Biochemist: The target is a bacterial DUF3795 domain-containing protein, possibly just one domain of it. The site is largely helical, with some loops, and the binder is a nanobody.

Target: MGGERIVAYCGVVCNKCPAYIATQKNDDNMRRDIAKRWSEMYGSEIKPEYVNCDGCNTESERRIDFTNQCQIRLCGMAKDIPNCAFCDDYPCDKLDEIFKSNPTSKNTLDEIRNR

Starting nanobody: EVQLQASGGGLVQAGGSLRLSCAASGRISAPYITAWFRQAPGKEREFVTAIMSFGDATSYTDSVKGRFTISRDNAKNTVYLEMNSLKPEDTAVYYCATQLFLPEQGPITPENALYWGQGTQVTVSS

Co-folded model of the target and the binder:
């Protein structure tokens, strides 16, 4: 396992995300493959140049566009916390759907809180 | 917890039109997909159309392309399905459902949906 784990506000581990990996490696072949899968999945032409993401809790401008509208990210930024495990209101109902869809995210945040 | 309320069904003659609504109570904090599924008697629930909560991305099953249009009104937290040129084969209970946008999850399915609305009956007479 290279490097330290990069944890999004909602508990998703960015190190395992194909878009994050392609961005860190600057690998245009990976970007093309991901763009093809996303285009097939969502019925839109998504170009490889769009597949850039340094993670949603970084200062980088290289993020997937939907992160600009994610209320979990916006809340964490406003509170100036590293992720939701550091929030006094944890767990809050903004995380409900993420935890249902991706239980690993909840386990990650709970682990961080118990340290 | 989000609740979905599907409405707008009814009885219509072949060739007619209907507009369905899927109104959500509460908000999903992450990007998501809203889809319509339908179930005719004795058949499995099948995908009809979907729209993302962001951008203009939509998808349609082949049998409804050109006849059905999905759209959303963010201010009303509501997704619409305009059904035109209706056929008797479109007769079914129509359900709306949501799932998060997770790039590794793939398209929304009956098995991965997070929330379901109660159905609204669409009946197309010949």
């Amino acid at each position: 396992m290279g490097g330290e784990r990069i944890v999004a506000y909602c508990g998703v581990v960015c190190n395992k995300c194909p878009a994050y990996i392609a961005t860190q490696k600057n690998d245009d072949n990976m970007r093309r493959d991901i763009a093809k899968r996303w285009s097939e999945m969502y019925g839109s032409e998504i170009k490889p140049e769009y597949v850039n993401c340094d993670g949603c809790n970084t200062e980088s401008e290289r993020r997937i566009d939907f992160t600009n509208q994610c209320q979990i990210r916006l809340c964490g930024m406003a509170k100036d916390i590293p992720n939701c495990a550091f929030c006094d209101d944890y767990p809050c109902d903004k995380l409900d759907e993420i935890f249902k869809s991706n239980p690993t995210s909840k386990n990650t945040l709970d682990e961080i809180r118990n340290r | 917890e989000v609740q979905l309320q599907a409405s707008g069904g009814g009885l219509v003659q072949a060739g007619g039109s209907l507009r369905l609504s899927c109104a959500a109570s509460g908000r999903i904090s992450a990007p998501y997909i809203t889809a319509w599924f339908r179930q005719a008697p004795g058949k499995e629930r099948e995908f009809v159309t979907a729209i993302m909560s962001f951008g203009d991305a939509t998808s349609y099953t082949d049998s409804v392309k050109g006849r059905f249009t999905i759209s959303r009104d963010n201010a009303k937290n509501t997704v619409y399905l305009e059904m035109n040129s209706l056929k008797p084969e479109d007769t079914a209970v129509y359900y709306c459902a949501t799932q998060l946008f997770l790039p590794e999850q793939g398209p929304i399915t009956p098995e991965n949906a997070l929330y379901w609305g109660q159905g609204t009956q669409v009946t197309v007479s010949s």

Structural biologist: Every structure and binding outcome here is computed, not measured. Numbering is sequential along each chain, not by an antibody scheme. Substitutions are always in the nanobody, and each mutant is built on and compared with the incumbent, the best design so far.

Biochemist: What does L114E in CDR3 do?

Structural biologist: It is predicted to weaken binding greatly. Leu114 lies against the target's Glu97 and Lys100, and the mutant cannot be placed reliably. A carboxylate probably loses nonpolar contact and repels Glu97.

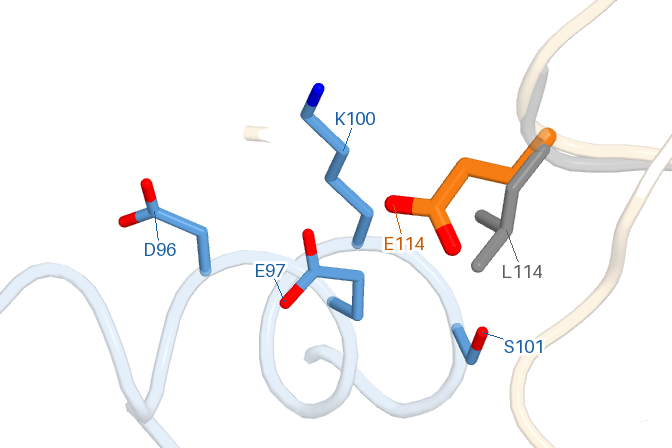
L114E, overlaid on the earlier pose near Glu97 and Lys100, with the old side chain gray, the new orange and target residues blue. Here and below, any dashes link polar atoms that lie close in one sampled model; the description keeps to bonds found in a majority of the models.

Biochemist: And I33L/L102I/L114H?

Structural biologist: Predicted binding is far weaker, with no dependable pose. Ile33 in CDR1 has no stable partner, and Leu102 in CDR3 only grazes the target's Ser101. Losing Leu114 is a plausible cause, though not isolated.

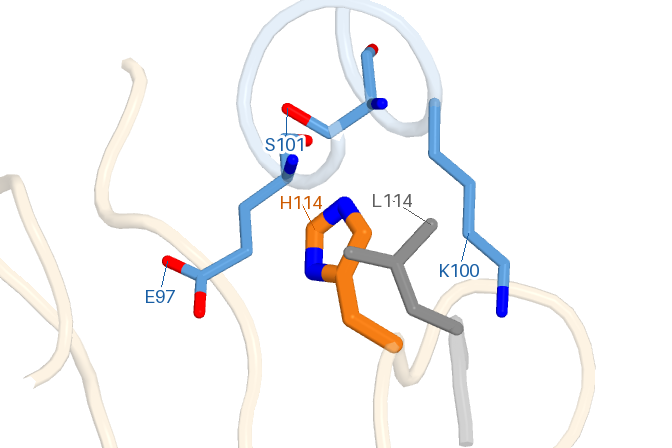
L114H beside the target's Glu97, Lys100 and Ser101.

Biochemist: What about P107G in CDR3?

Structural biologist: The modelled interaction gets stronger, making this the incumbent. Pro107 rests on the target's Met41, whereas glycine only brushes Met41 and Tyr42. Contacts don't explain the gain; perhaps a freer backbone lets the loop settle.

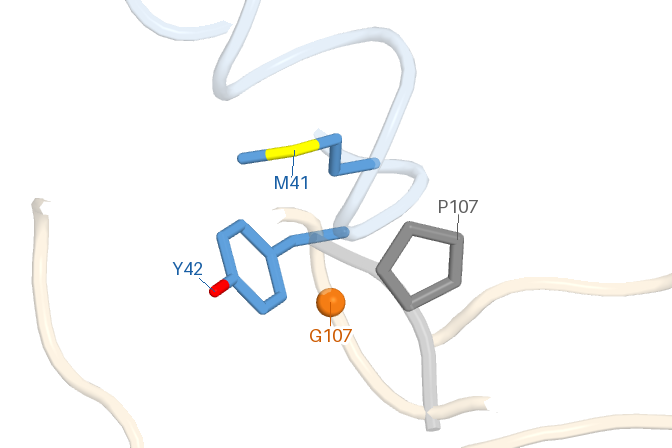
P107G near the target's Met41 and Tyr42.

Biochemist: How does S29R/T58Y fare?

Structural biologist: The calculation disfavors it. In CDR1, Arg29 keeps the backbone hydrogen bond to the target's Gln71 and adds another, but loses Ile72 and brings positive charge near Lys94. In CDR2, Tyr58 gains a backbone bond to the target's Gly43, while the binder's Pro103 leaves Cys17. Repulsion may outweigh the new bonds.

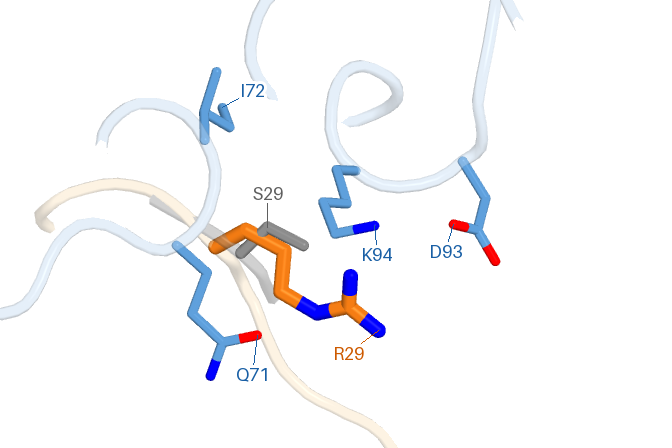
S29R among the target's Gln71, Ile72 and Lys94.

Biochemist: And I28M/S29D, both in CDR1?

Structural biologist: Predicted binding is much weaker. Ile28 normally meets the target's Glu97, and Ser29 sits by Gln71, Ile72 and Lys94. The mutant's pose is too uncertain to show which substitution matters.

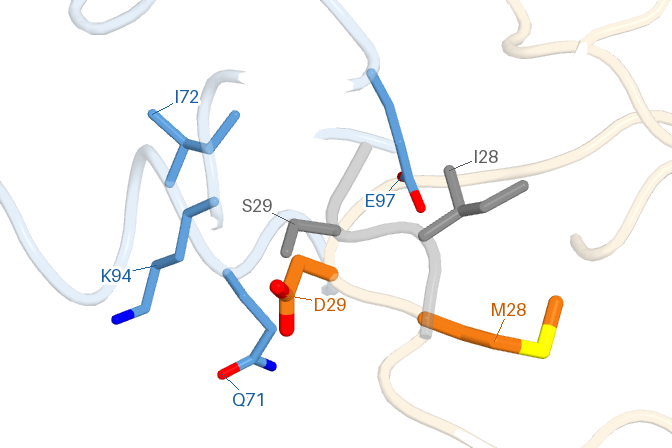
I28M and S29D with the target's Gln71, Ile72, Lys94 and Glu97.

Biochemist: What happens with A30M/Q105F?

Structural biologist: The pair is predicted to strengthen binding and is carried forward. In CDR1, Ala30 reaches only the target's Ile98; methionine extends to Cys70 and Ile72 too. In CDR3, Phe105 settles against the target's Ser101, which glutamine merely skims, and Leu102 gains Ile98. Fuller nonpolar packing is the likely reason, from either substitution or both.

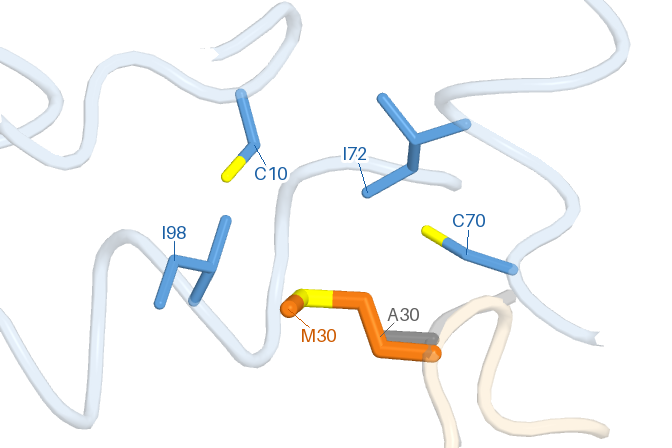
A30M with the target's Cys70, Ile72 and Ile98.

Biochemist: How about M52Q/F101V/F105L?

Structural biologist: Predicted binding is about the same, so the incumbent stays. In CDR2, Gln52 loosens methionine's contact with the target's Tyr42. In CDR3, Val101 retains phenylalanine's partners, Tyr42 and Phe66, while Leu105 loses Ser101. These losses seem tolerable together.

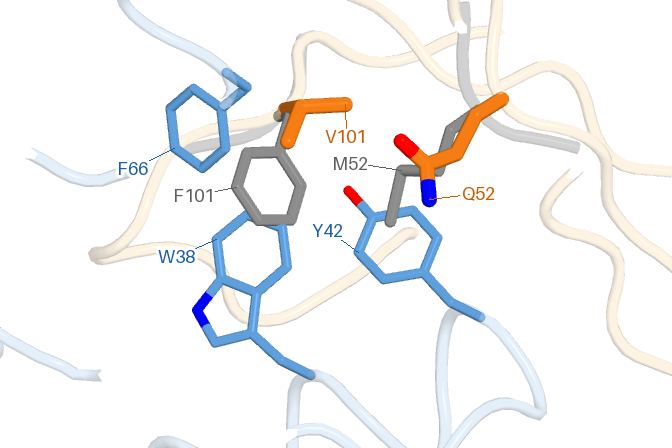
M52Q and F101V near the target's Trp38, Tyr42 and Phe66.

Biochemist: And S59F in CDR2?

Structural biologist: The modelled interaction gets weaker. Phe59 presses against the target's Tyr42, which serine hardly reaches. The binder's Ile108 gains Tyr42 and Leu100 gains Ser101, but Met52 loses Tyr42, and both Gln99 and Phe105 lose Ser101. The ring apparently rearranges an interface that already fits.

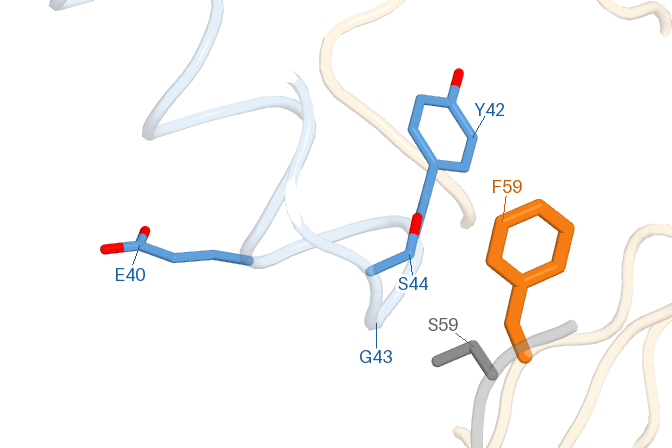
S59F beside the target's Glu40, Tyr42, Gly43 and Ser44.

Biochemist: What does S29A/A57G do?

Structural biologist: It is favored by the calculation and becomes the incumbent. Ala29 preserves the contact with the target's Lys94 and the bond to Gln71, which uses only backbone atoms. Position 57 in CDR2 stays marginal, near the target's Tyr42. No new contact accounts for the gain.

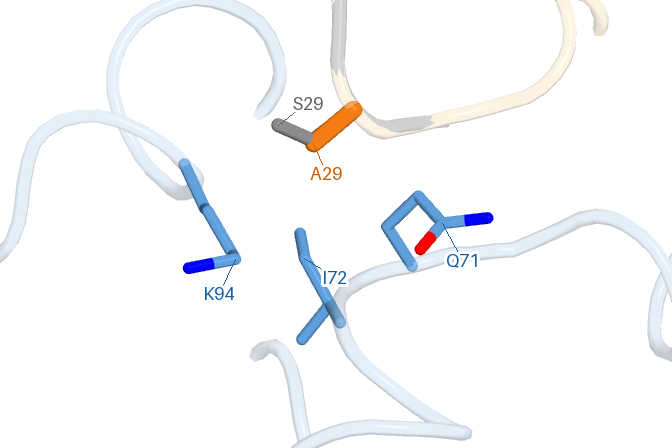
S29A with the target's Gln71, Ile72 and Lys94.

Biochemist: And M52Q/F101V/P103M?

Structural biologist: Predicted binding is essentially unchanged, and nothing is kept. Gln52 trades packing for hydrogen bonds to the target's Tyr42 backbone and Ser44. Val101 keeps Tyr42 and Phe66, and Met103 in CDR3 inherits proline's partners, Cys17, Trp38 and Phe66. It looks like an even exchange.

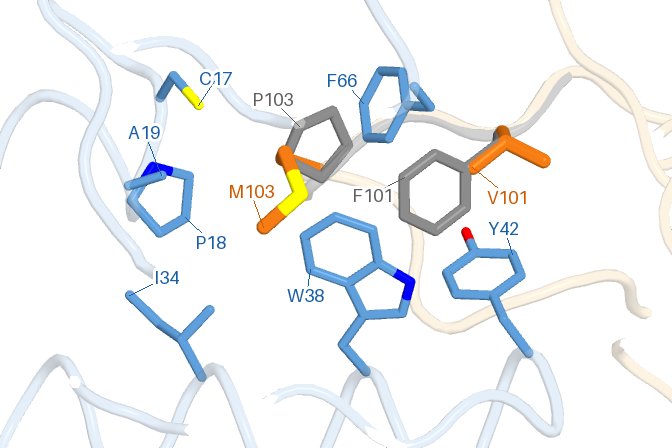
F101V and P103M with the target's Cys17, Trp38, Tyr42 and Phe66.

Biochemist: What about F101V alone?

Structural biologist: The calculation has no clear preference, so Phe101 stays. Valine still reaches the target's Tyr42 and Phe66, suggesting that this aromatic patch accepts a smaller hydrophobic partner.

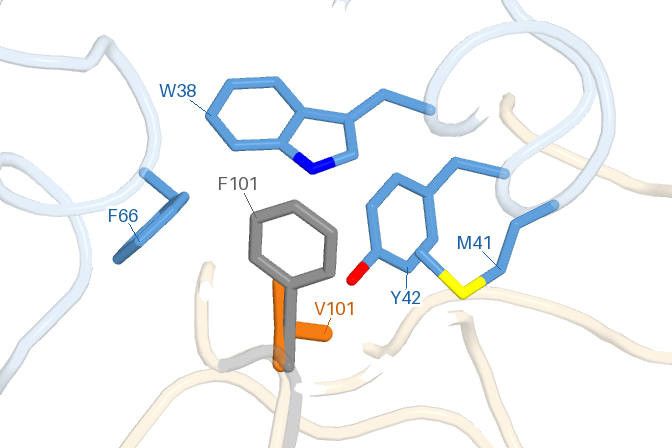
F101V beside the target's Trp38, Tyr42 and Phe66.

Biochemist: And S59R/F101V/P103M?

Structural biologist: Predicted binding is stronger, and all three are adopted. Ser59 here bonds to the target's Met41 backbone and touches Tyr42; the longer arginine bonds to the Glu40 backbone and lies along Met41. Val101 adds Trp38, and Met103 exchanges Phe66 for Ile64. The other two substitutions were neutral alongside M52Q, which points to Arg59 without isolating it.

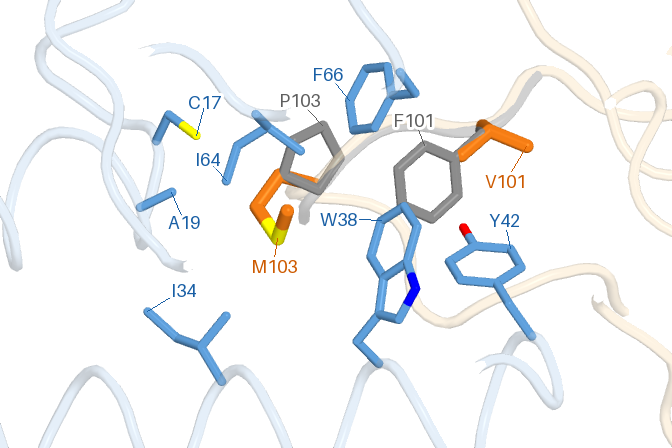
F101V and P103M among the target's Cys17, Trp38, Tyr42, Ile64 and Phe66.

Biochemist: How does P31L in CDR1 fare?

Structural biologist: It is strongly disfavored by the calculation, with no trustworthy pose. Pro31 nestles against the target's Phe66, Gln69 and Cys70. Leucine is also hydrophobic, so proline's compact shape or backbone constraint probably matters.

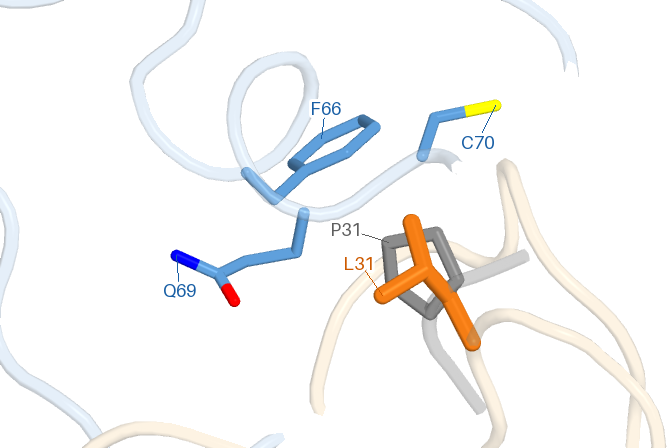
P31L, overlaid on the earlier pose, with the target's Phe66, Gln69 and Cys70.

Biochemist: What about M52K/F105L/G107V?

Structural biologist: This mutant is predicted to weaken binding. Lys52 keeps the target's Tyr42 and bonds to Ser44, but gives up Trp38. Leu105 drifts from Ser101, and Val107 meets Met41. The binder's Glu104 gains a bond to Asn102, while Val101 loses Trp38 and Met103 loses Cys17. Polar gains may not repay the lost packing.

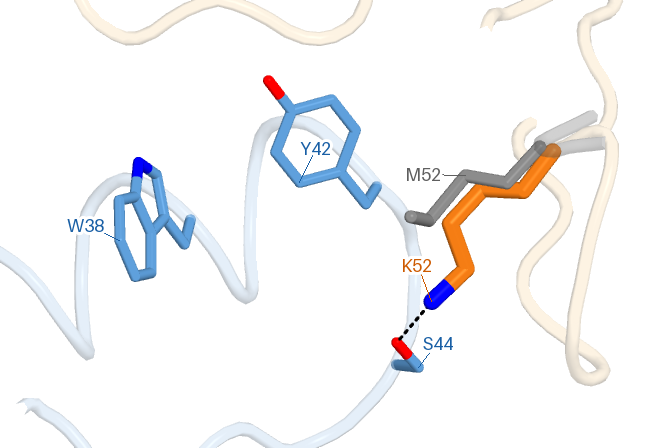
M52K near the target's Trp38, Tyr42 and Ser44.

Biochemist: And V101I/L114G?

Structural biologist: The modelled interaction gets weaker. Ile101 keeps all of valine's aromatic partners. Gly114 loses the target's Glu97 and scarcely reaches Lys100, and the framework's Glu1 loses its salt bridge to that lysine. Removing leucine's side chain is the likelier cause.

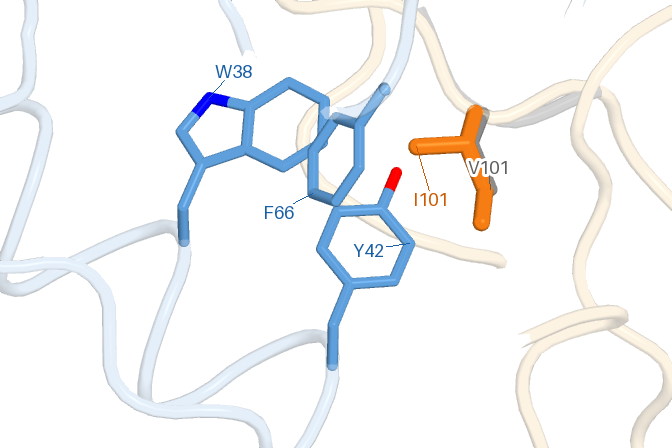
V101I with the target's Trp38, Tyr42 and Phe66.

Biochemist: What does I33L/Y115K do?

Structural biologist: Predicted binding is far weaker. Ile33 now touches the target's Tyr42, as does leucine. In CDR3, Tyr115 both lies against and hydrogen-bonds to the target's Glu97; lysine, despite its complementary charge, finds no stable partner. The binder's Arg59 loses its bond to Glu40, and Gln99 and Phe105 lose Ser101. Tyrosine may steady the wider interface.

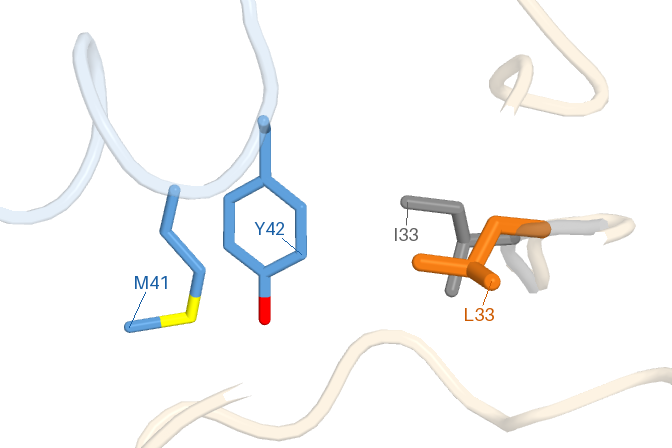
I33L beside the target's Met41 and Tyr42.

Biochemist: And G107I/Y115I?

Structural biologist: The calculation disfavors it. Ile107 only skims the target's Arg37 and Glu40. Ile115, lacking a hydroxyl, loses Glu97 and just grazes Lys100. The binder's Ile33 loses Tyr42, Arg59 its Glu40 bond, and Val101 Trp38. Either substitution could be responsible.

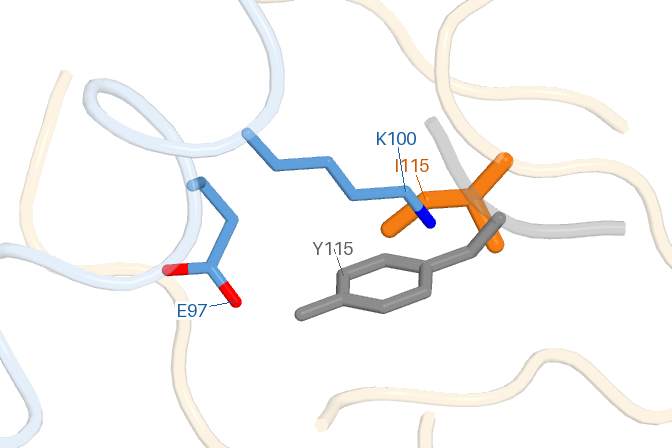
Y115I near the target's Glu97 and Lys100.

Biochemist: How about I28Y/L100M/L114Y?

Structural biologist: The modelled interaction gets much weaker, leaving no credible pose. All three original residues touch the target's Glu97, with Leu100 in CDR3 also meeting Ile98, and Leu114 meeting Lys100. Longer or bulkier replacements may crowd that helix.

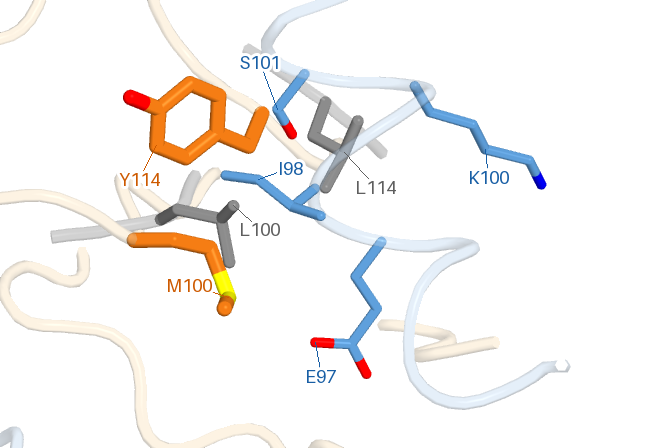
L100M and L114Y with the target's Glu97, Ile98, Lys100 and Ser101.

Biochemist: Which design is best overall?

Structural biologist: The one carrying S29A/A30M/A57G/S59R/F101V/P103M/Q105F/P107G. Its interface is confidently modelled, and its predicted binding is far stronger than the starting nanobody's.

Final nanobody: EVQLQASGGGLVQAGGSLRLSCAASGRIAMPYITAWFRQAPGKEREFVTAIMSFGDGTRYTDSVKGRFTISRDNAKNTVYLEMNSLKPEDTAVYYCATQLVLMEFGGITPENALYWGQGTQVTVSS

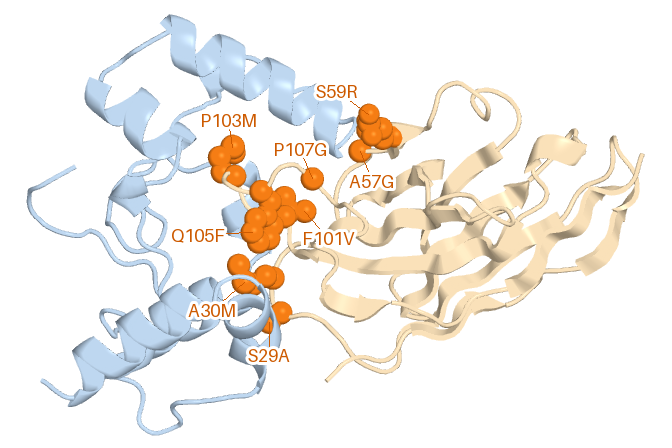
The final complex, with the target pale blue, the binder pale orange and side chains that differ from the start as orange spheres.

Biochemist: So what does this target want from a binder?

Structural biologist: The predictions favor hydrophobic cover for its Trp38, Tyr42 and Phe66, supplied by the binder's Met52, Phe54, Val101 and Met103; phenylalanine also serves at 101. In CDR1 they favor Pro31, a small residue at 29 bonding through its backbone to the target's Gln71, and Met30 reaching the target's Ile72 and Ile98.

Along the target's helix from Glu97 to Ser101, they favor keeping Ile28, Leu100 and Leu114 for packing, Gln99 and Tyr115 for hydrogen bonds, and Phe105 against Ser101. At the other side of the site, they favor Gly107 and the combination that brings Arg59 to the target's Glu40 backbone.

Avoid leucine at 31, phenylalanine at 59 and glutamate at 114, each disfavored alone. Charge at 29, other replacements of Leu114, loss of Tyr115 and branched side chains at 107 also look unfavorable, though only in combinations.